A nanobody against bacterial ribosome hibernation promoting factor

The nanobody covers a surface of ribosome hibernation promoting factor formed mostly by beta strands, where aromatic and aliphatic side chains lie among charged ones. All structures and binding effects described here are computed, so however plausible they seem, none has been measured.

Target sequence: MHIYVNGRNIEITDAIKSYVKEKIGKVANHYDQIQGIEVVLSVIKNPSASGKHVAEVLCKTNSGTIKAEEAAESMYASIDLLADKLDRQVKKLKDKNLGSDKSSIRTEAVEGAEAEKEEETVEE

Starting nanobody: QVQLVESGGGLVQPRGSLRLSCAASGFTLIRYFVSWYRQAPGKEREMVSTISPPDGDTNYSDSVKGRFTISRDNAKNTVYLHMNSLKPEDTAVYYCNAFNYYLDPWGQGTQVTVSS

Predicted structure:
Amino acid sequence: MHIYVNGRNIEITDAIKSYVKEKIGKVANHYDQIQGIEVVLSVIKNPSASGKHVAEVLCKTNSGTIKAEEAAESMYASIDLLADKLDRQVKKLKDKNLGSDKSSIRTEAVEGAEAEKEEETVEE
Amino acid sequence: QVQLVESGGGLVQPRGSLRLSCAASGFTLIRYFVSWYRQAPGKEREMVSTISPPDGDTNYSDSVKGRFTISRDNAKNTVYLHMNSLKPEDTAVYYCNAFNYYLDPWGQGTQVTVSS
Repeated sequence: MHIYVNGRNIEITDAIKSYVKEKIGKVANHYDQIQGIEVVLSVIKNPSASGKHVAEVLCKTNSGTIKAEEAAESMYASIDLLADKLDRQVKKLKDKNLGSDKSSIRTEAVEGAEAEKEEETVEE
Repeated sequence: QVQLVESGGGLVQPRGSLRLSCAASGFTLIRYFVSWYRQAPGKEREMVSTISPPDGDTNYSDSVKGRFTISRDNAKNTVYLHMNSLKPEDTAVYYCNAFNYYLDPWGQGTQVTVSS
């Protein structure tokens, strides 16, 4: 399992890199069909209301690709939120592959979100 | 515009060797996971090998371990698949894929045929 940690116009400390690998690695270890993971970390200089530190992940598996992002007031918090979101999406992809063939494209997002109005595809 | 172009496929005898090339334009491969996939007639596309950014760690499917080697030439912006000890079951169209968070381009494929 290879987790590539990249900074977008910022330098990534060894502490942050290790934290990403620990948190994201724990999620990834539950799913053995992962080909590669990239985590992109950035800081918004003119932040909106939600947060200044953005953590994005691309997780490529044999069964599909997961993209997710989270933002928070600290990089560690954004990574924590991202790991939780990735865990939910990996579980959703695993359940789809185990024969939960409802042909309901939106239901993958519903399982990850409680409200229907924010149902987006997790592919991007 | 981003593009991947595979080359080096062909007809080869069992136990023979080939080198496939995947040349990129419009982006720099060192920052991408670069994978070779293959698809035989009537089968699903399967991963063969991946080289990871930036240090070049490699991964192989069990079916090709010890026979195939993936490598990257950063100066030529090219990834290679060195295929040795080829078997008839290696017959397939071989595809190059590069991916990161933003892009996931694919090549058009190159045919490898191992005739008995």

Numbering is sequential along each chain, not by an antibody scheme. Every substitution is in the nanobody, and each trial is compared with the best design so far, initially the starting one.

What does S52->E/N100->G do? The pair is predicted to be severely damaging. S52 in CDR2 rests against target H2, while N100 in CDR3 only grazes target E38 and L58. The variant cannot be placed reliably, so the added charge and the more flexible backbone both remain suspects.

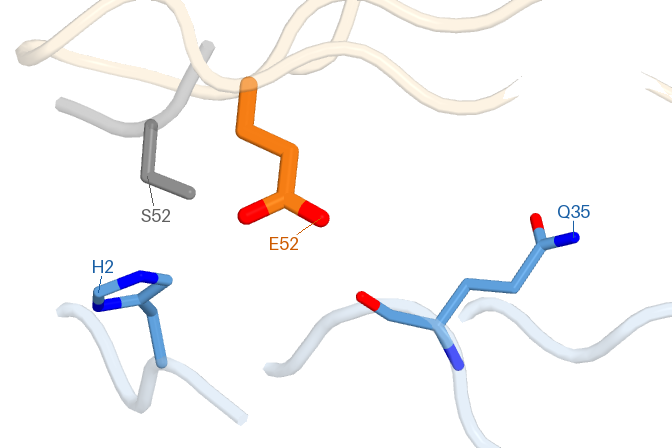
S52->E near target H2 and Q35, with the old side chain gray, the new one orange and target residues blue. Only one of the repeated predictions is pictured each time, with dashes for its possible hydrogen bonds; a bond that most other predictions lack is treated as absent in the text.

How does F33->W fare in CDR1? It is predicted to be very damaging in the starting design. F33 lies on target Y4, G36 and I37. Tryptophan offers a broader aromatic ring, but its binding position is uncertain here, and the contacts do not explain the loss.

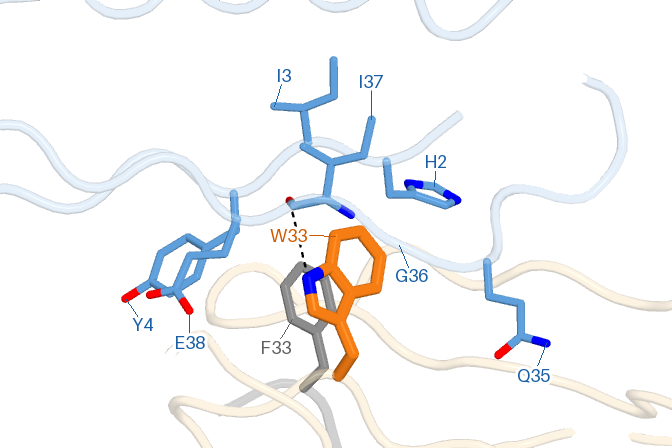
F33->W near target Y4, G36 and I37.

What about F99->Y in CDR3? The prediction is that it is damaging. F99 sits against target L58 and K60. The variant has no dependable pose, but the added hydroxyl may be awkward beside leucine and the hydrocarbon stem of lysine.

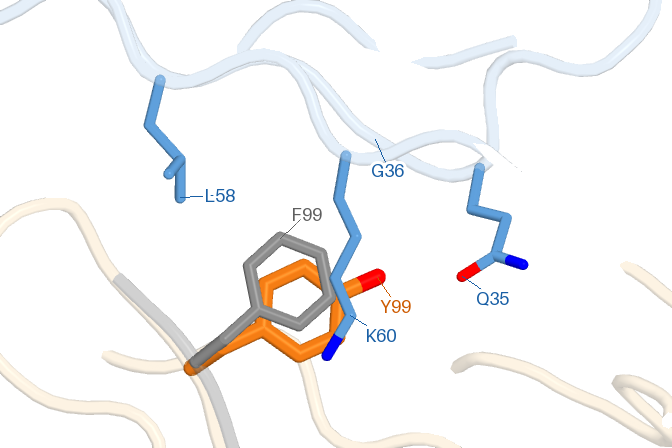
F99->Y near target L58 and K60.

What follows from Y101->M/D104->K, both in CDR3? This combination is predicted to be damaging and leaves the pose unresolved. Y101 contacts target V40, E56, V57, L58 and K67 and hydrogen-bonds to E56, while D104 forms a salt bridge with target K60. Methionine lacks the ring and hydroxyl, and lysine could repel K60; either might matter.

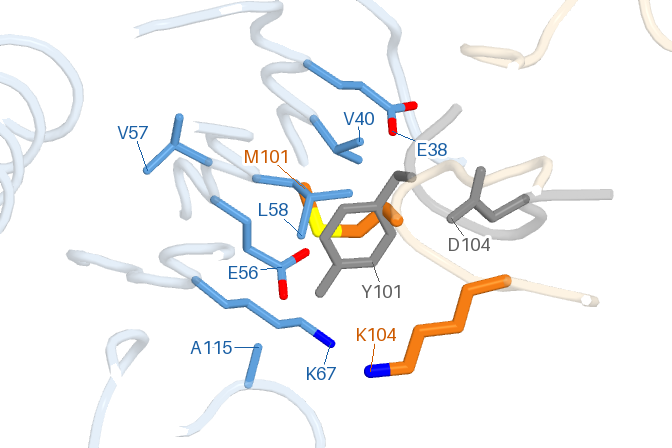
Y101->M/D104->K, with target V40, E56, L58 and K67.

And F99->R/D104->Q? Together they are predicted to be highly damaging. Both original residues meet target K60. No trustworthy pose emerges, though adding a positive charge and removing a negative one beside that lysine is plausibly unfavorable.

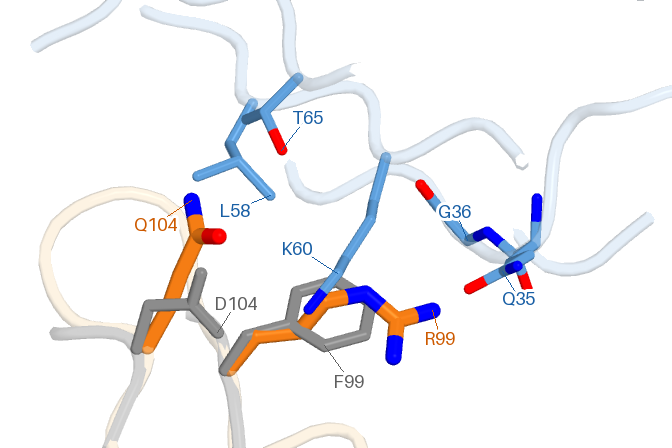
F99->R/D104->Q, overlaid on the earlier pose, near target L58 and K60.

What happens with P53->D/Y101->P? The result is predicted to be severely damaging, with no settled pose. P53 in CDR2 leans on target Y4, and Y101 makes backbone hydrogen bonds to target E38 and K67. Proline at 101 removes both the ring and the backbone NH, although the aspartate may share the blame.

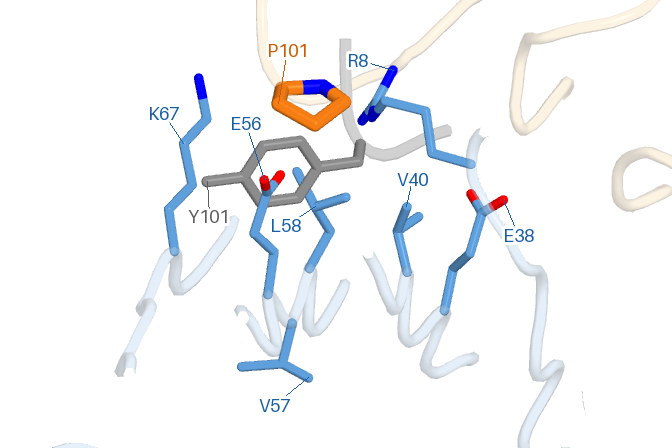
Y101->P near target E38, V40, E56 and K67.

How does R31->T/D104->N compare? It is predicted to be tolerated, with essentially no change. In CDR1, T31 settles against target Y4, which R31 only brushed, while N104 replaces the salt bridge to target K60 with a hydrogen bond. A neutral partner for K60 may suffice, or the effects may cancel. The starting design is kept.

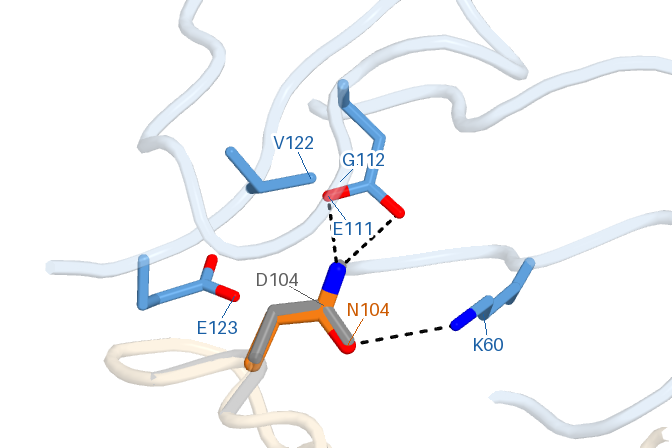
D104->N near target K60, with the old binder overlaid on the new pose.

What comes of F33->W/L103->Y? Like F33->W alone, it is predicted to be very damaging. L103 in CDR3 has no consistent contact with the target, and tyrosine there does not restore a reliable pose.

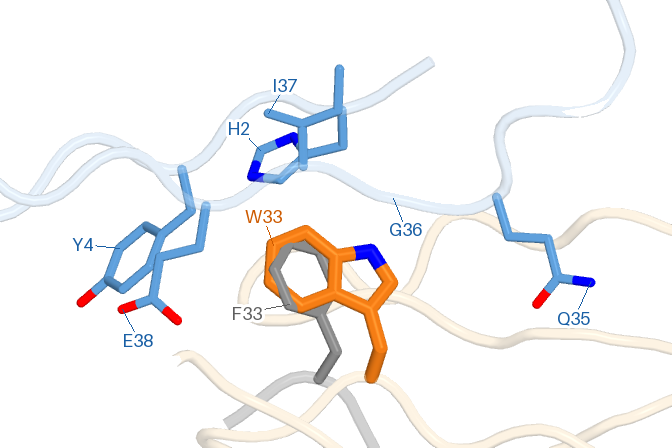
F33->W near target Y4, G36, I37 and E38.

What is the effect of S52->A/P53->R in CDR2? The pair is predicted to be advantageous. A52 keeps the contact with target H2, and R53 still lies against target Y4 while adding a salt bridge to target E38. Nanobody Y101 now also meets E38. Arginine's long stem and charged tip seem suited to an aromatic ring beside an acid, though alanine may contribute too. This becomes the best design so far.

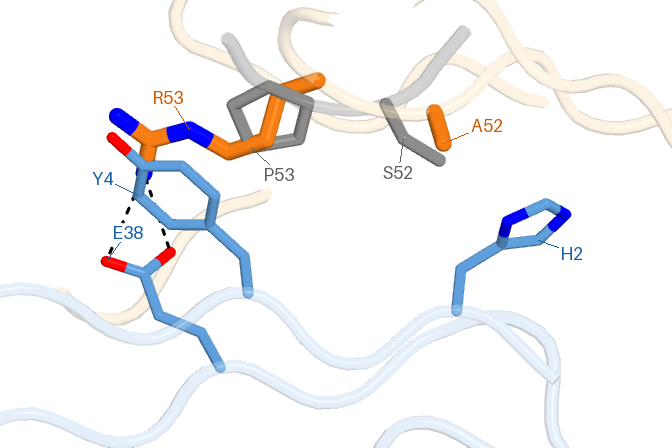
S52->A/P53->R near target H2, Y4 and E38.

Where does S35->D/P54->S lead? It is predicted to be highly damaging. S35 in CDR1 lightly touches target Q35, and P54 in CDR2 rests on target Y4. A charge at the edge of Q35 or a looser loop could be responsible, but the pose is too uncertain to tell.

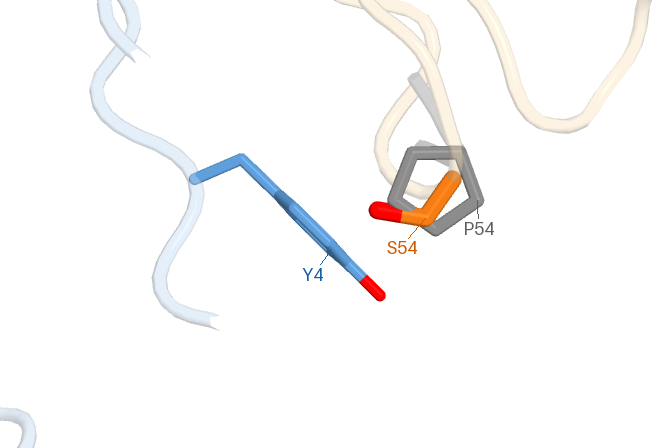
P54->S, overlaid on the earlier pose, near target Y4.

What about F33->M/Y101->D? Severely damaging is the prediction, and the variant finds no dependable position. It gives up the aromatic rings covering target Y4, G36 and I37 and target V40, V57 and L58. Aspartate might also be repelled by target E38 and E56.

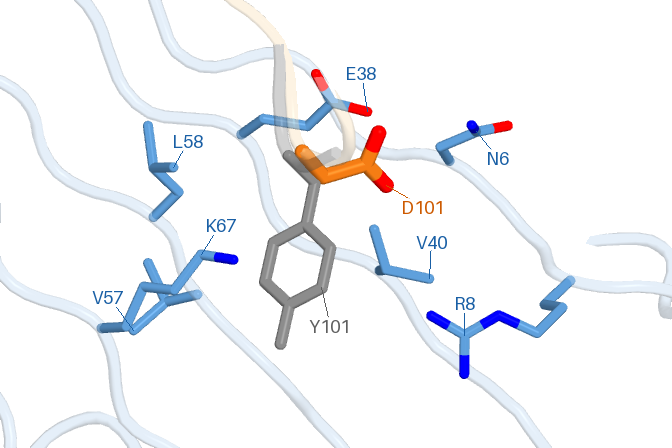
Y101->D, overlaid on the earlier pose, near target E38, V40 and L58.

How does R53->P/P54->G turn out? It is predicted to be damaging. P53 still meets target Y4 but cannot form the salt bridge to target E38, and G54 hardly reaches Y4. Nanobody Y101 also loses its side contact with E38, and framework M47 its contact with target Q35. The loss is consistent with a useful role for arginine, without isolating it.

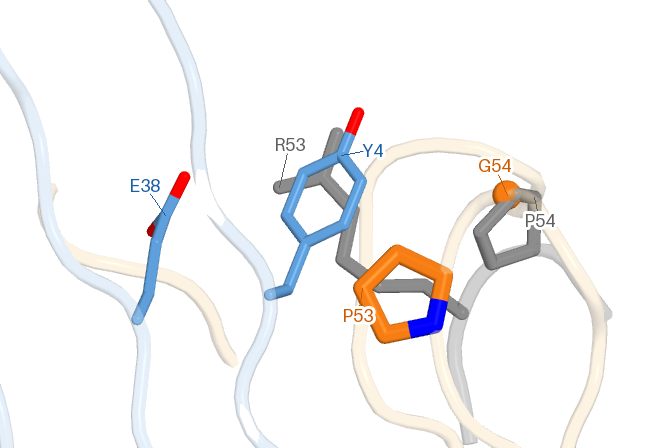
R53->P/P54->G near target Y4 and E38.

What does P54->D do alone? In this background it is predicted to be very damaging. It removes the proline ring that lies against target Y4, but with no reliable pose the cause stays open.

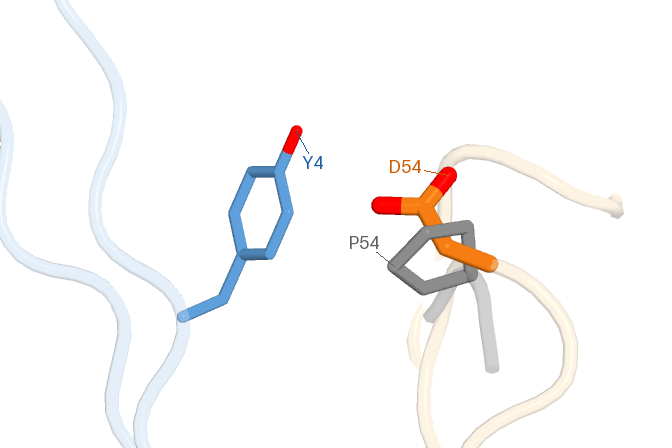
P54->D, overlaid on the earlier pose, near target Y4.

And F99->S? This substitution is predicted to be damaging. F99 covers target G36, L58 and K60, whereas S99 hydrogen-bonds to target K60 and T65 in a shifted pose. Nanobody F33 gains contacts with target E38, L58 and K60, but A52, R53 and P54 come away from target H2 and Y4. The phenyl ring may help hold the nanobody in register.

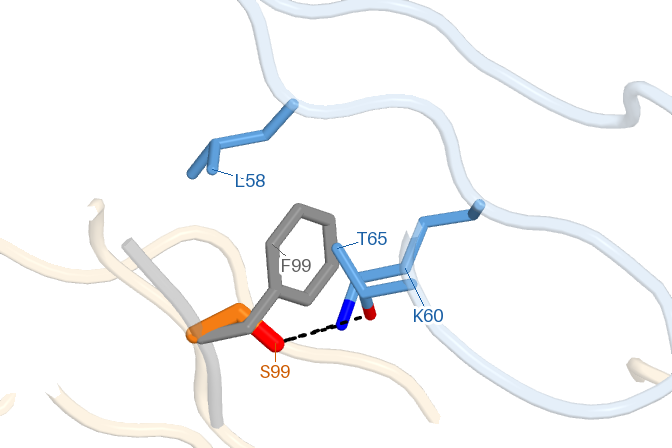
F99->S near target L58, K60 and T65, with the old binder overlaid on the new pose.

What results from F33->L/P54->W? The pair is predicted to be highly damaging, leaving the pose in doubt. Both original residues touch target Y4. Leucine offers less flat surface and tryptophan adds much bulk, and their effects cannot be separated.

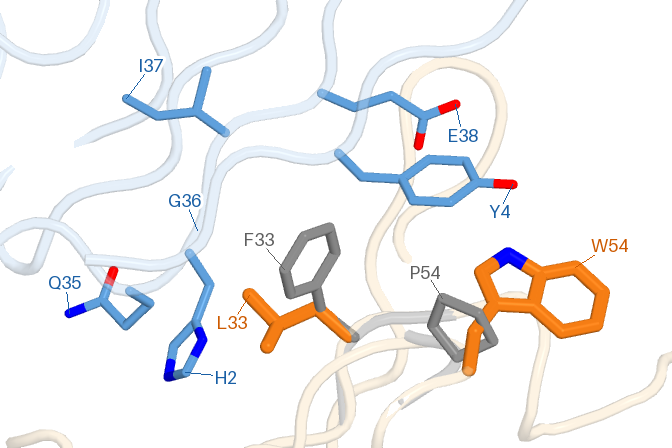
F33->L/P54->W, overlaid on the earlier pose, near target Y4, G36 and I37.

How does F33->W fare with A52 and R53 present? Here it is predicted to be advantageous. W33 retains the contacts with target Y4, G36 and I37 and extends to E38. Nanobody S35 gains a hydrogen bond to target Q35, and M47 meets target N62. Since the same substitution scores poorly in the starting design, the altered CDR2 apparently lets the larger ring be useful. This is now the best design so far.

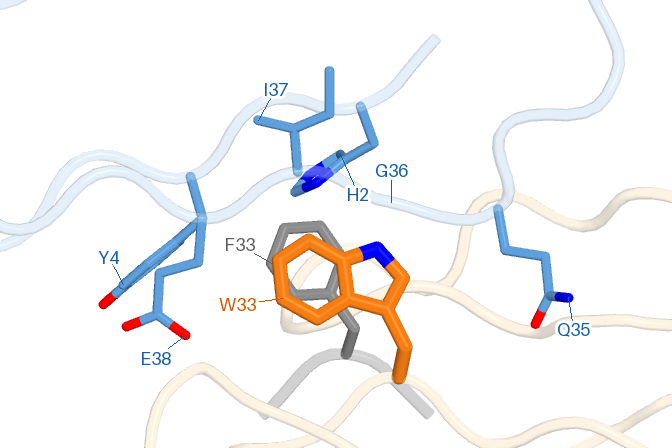
F33->W near target Y4, G36, I37 and E38.

What about P54->D/D55->E in CDR2? The combination is predicted to be advantageous and is carried forward. D54 only skims target Y4, where proline made fuller contact, and E55 loses the hydrogen bond that D55 made to target H2. These contacts do not explain the gain. The contrast with P54->D alone could reflect E55, W33 or both.

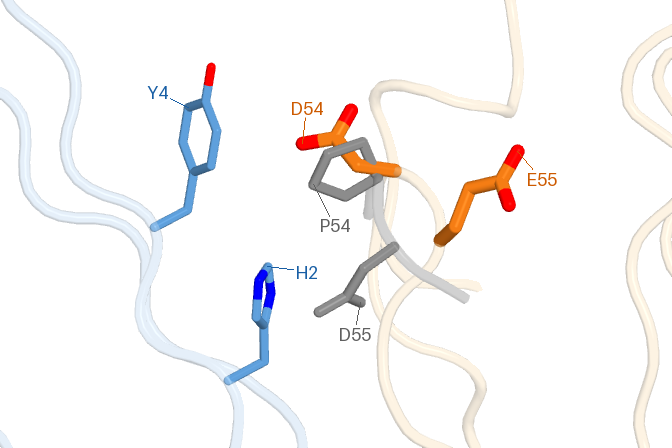
P54->D/D55->E near target H2 and Y4.

What does W33->F/R53->P do? Restoring these starting residues is predicted to be severely damaging. F33 and P53 still meet target Y4, but both positions lose contact with target E38. Nanobody S35 and T50 part from target Q35, and M47 from target N62. A new hydrogen bond from D54 to target Y4 apparently cannot compensate.

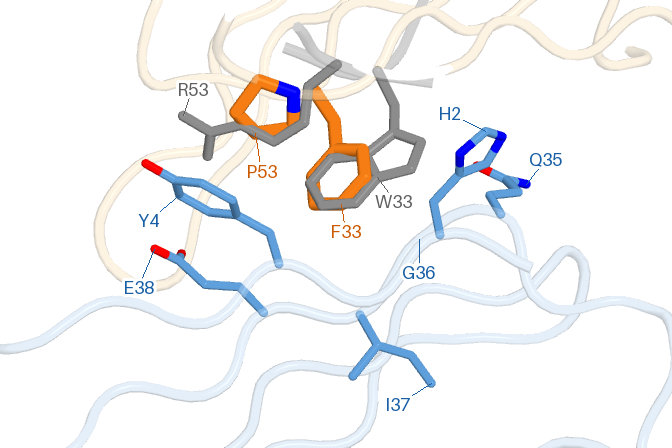
W33->F/R53->P near target Y4, Q35 and E38.

The best design overall carries F33->W/S52->A/P53->R/P54->D/D55->E. It is predicted to bind far better than the start, with a confidently modelled interface.

Final nanobody: QVQLVESGGGLVQPRGSLRLSCAASGFTLIRYWVSWYRQAPGKEREMVSTIARDEGDTNYSDSVKGRFTISRDNAKNTVYLHMNSLKPEDTAVYYCNAFNYYLDPWGQGTQVTVSS

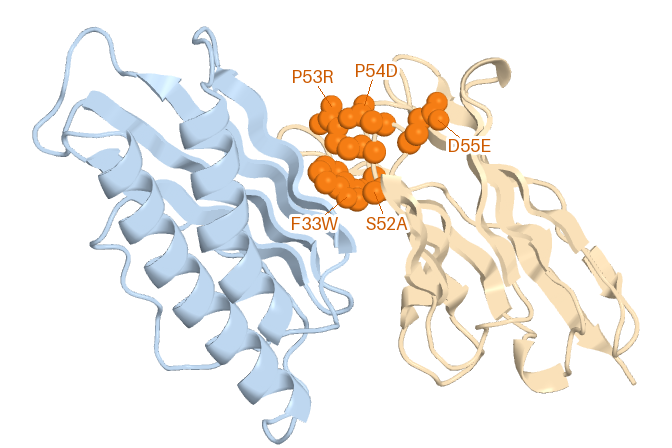
The final complex, with the target pale blue, the nanobody pale orange and side chains that differ from the start as orange spheres.

So what does this target want from a binder? The predictions favor an aromatic ring at nanobody position 33 over target Y4, G36 and I37, with tryptophan preferred once A52 sits by target H2 and R53 pairs with target E38. They favor phenylalanine at 99 against target L58 and K60, and keeping Y101, which combines nonpolar contact with hydrogen bonds to target E38, E56 and K67. Polar side chains complete the modelled interface: S35 and Y37 bond to target Q35, and N97 and D104 to target K60.

The predictions argue against tyrosine or serine at 99 and, from paired substitutions only, against losing the rings at 33 and 101 or bringing positive charge near target K60. Positions 33 and 54 are best judged together with their neighbors, because the same substitution can be predicted to weaken binding in one setting and be part of a gain in another.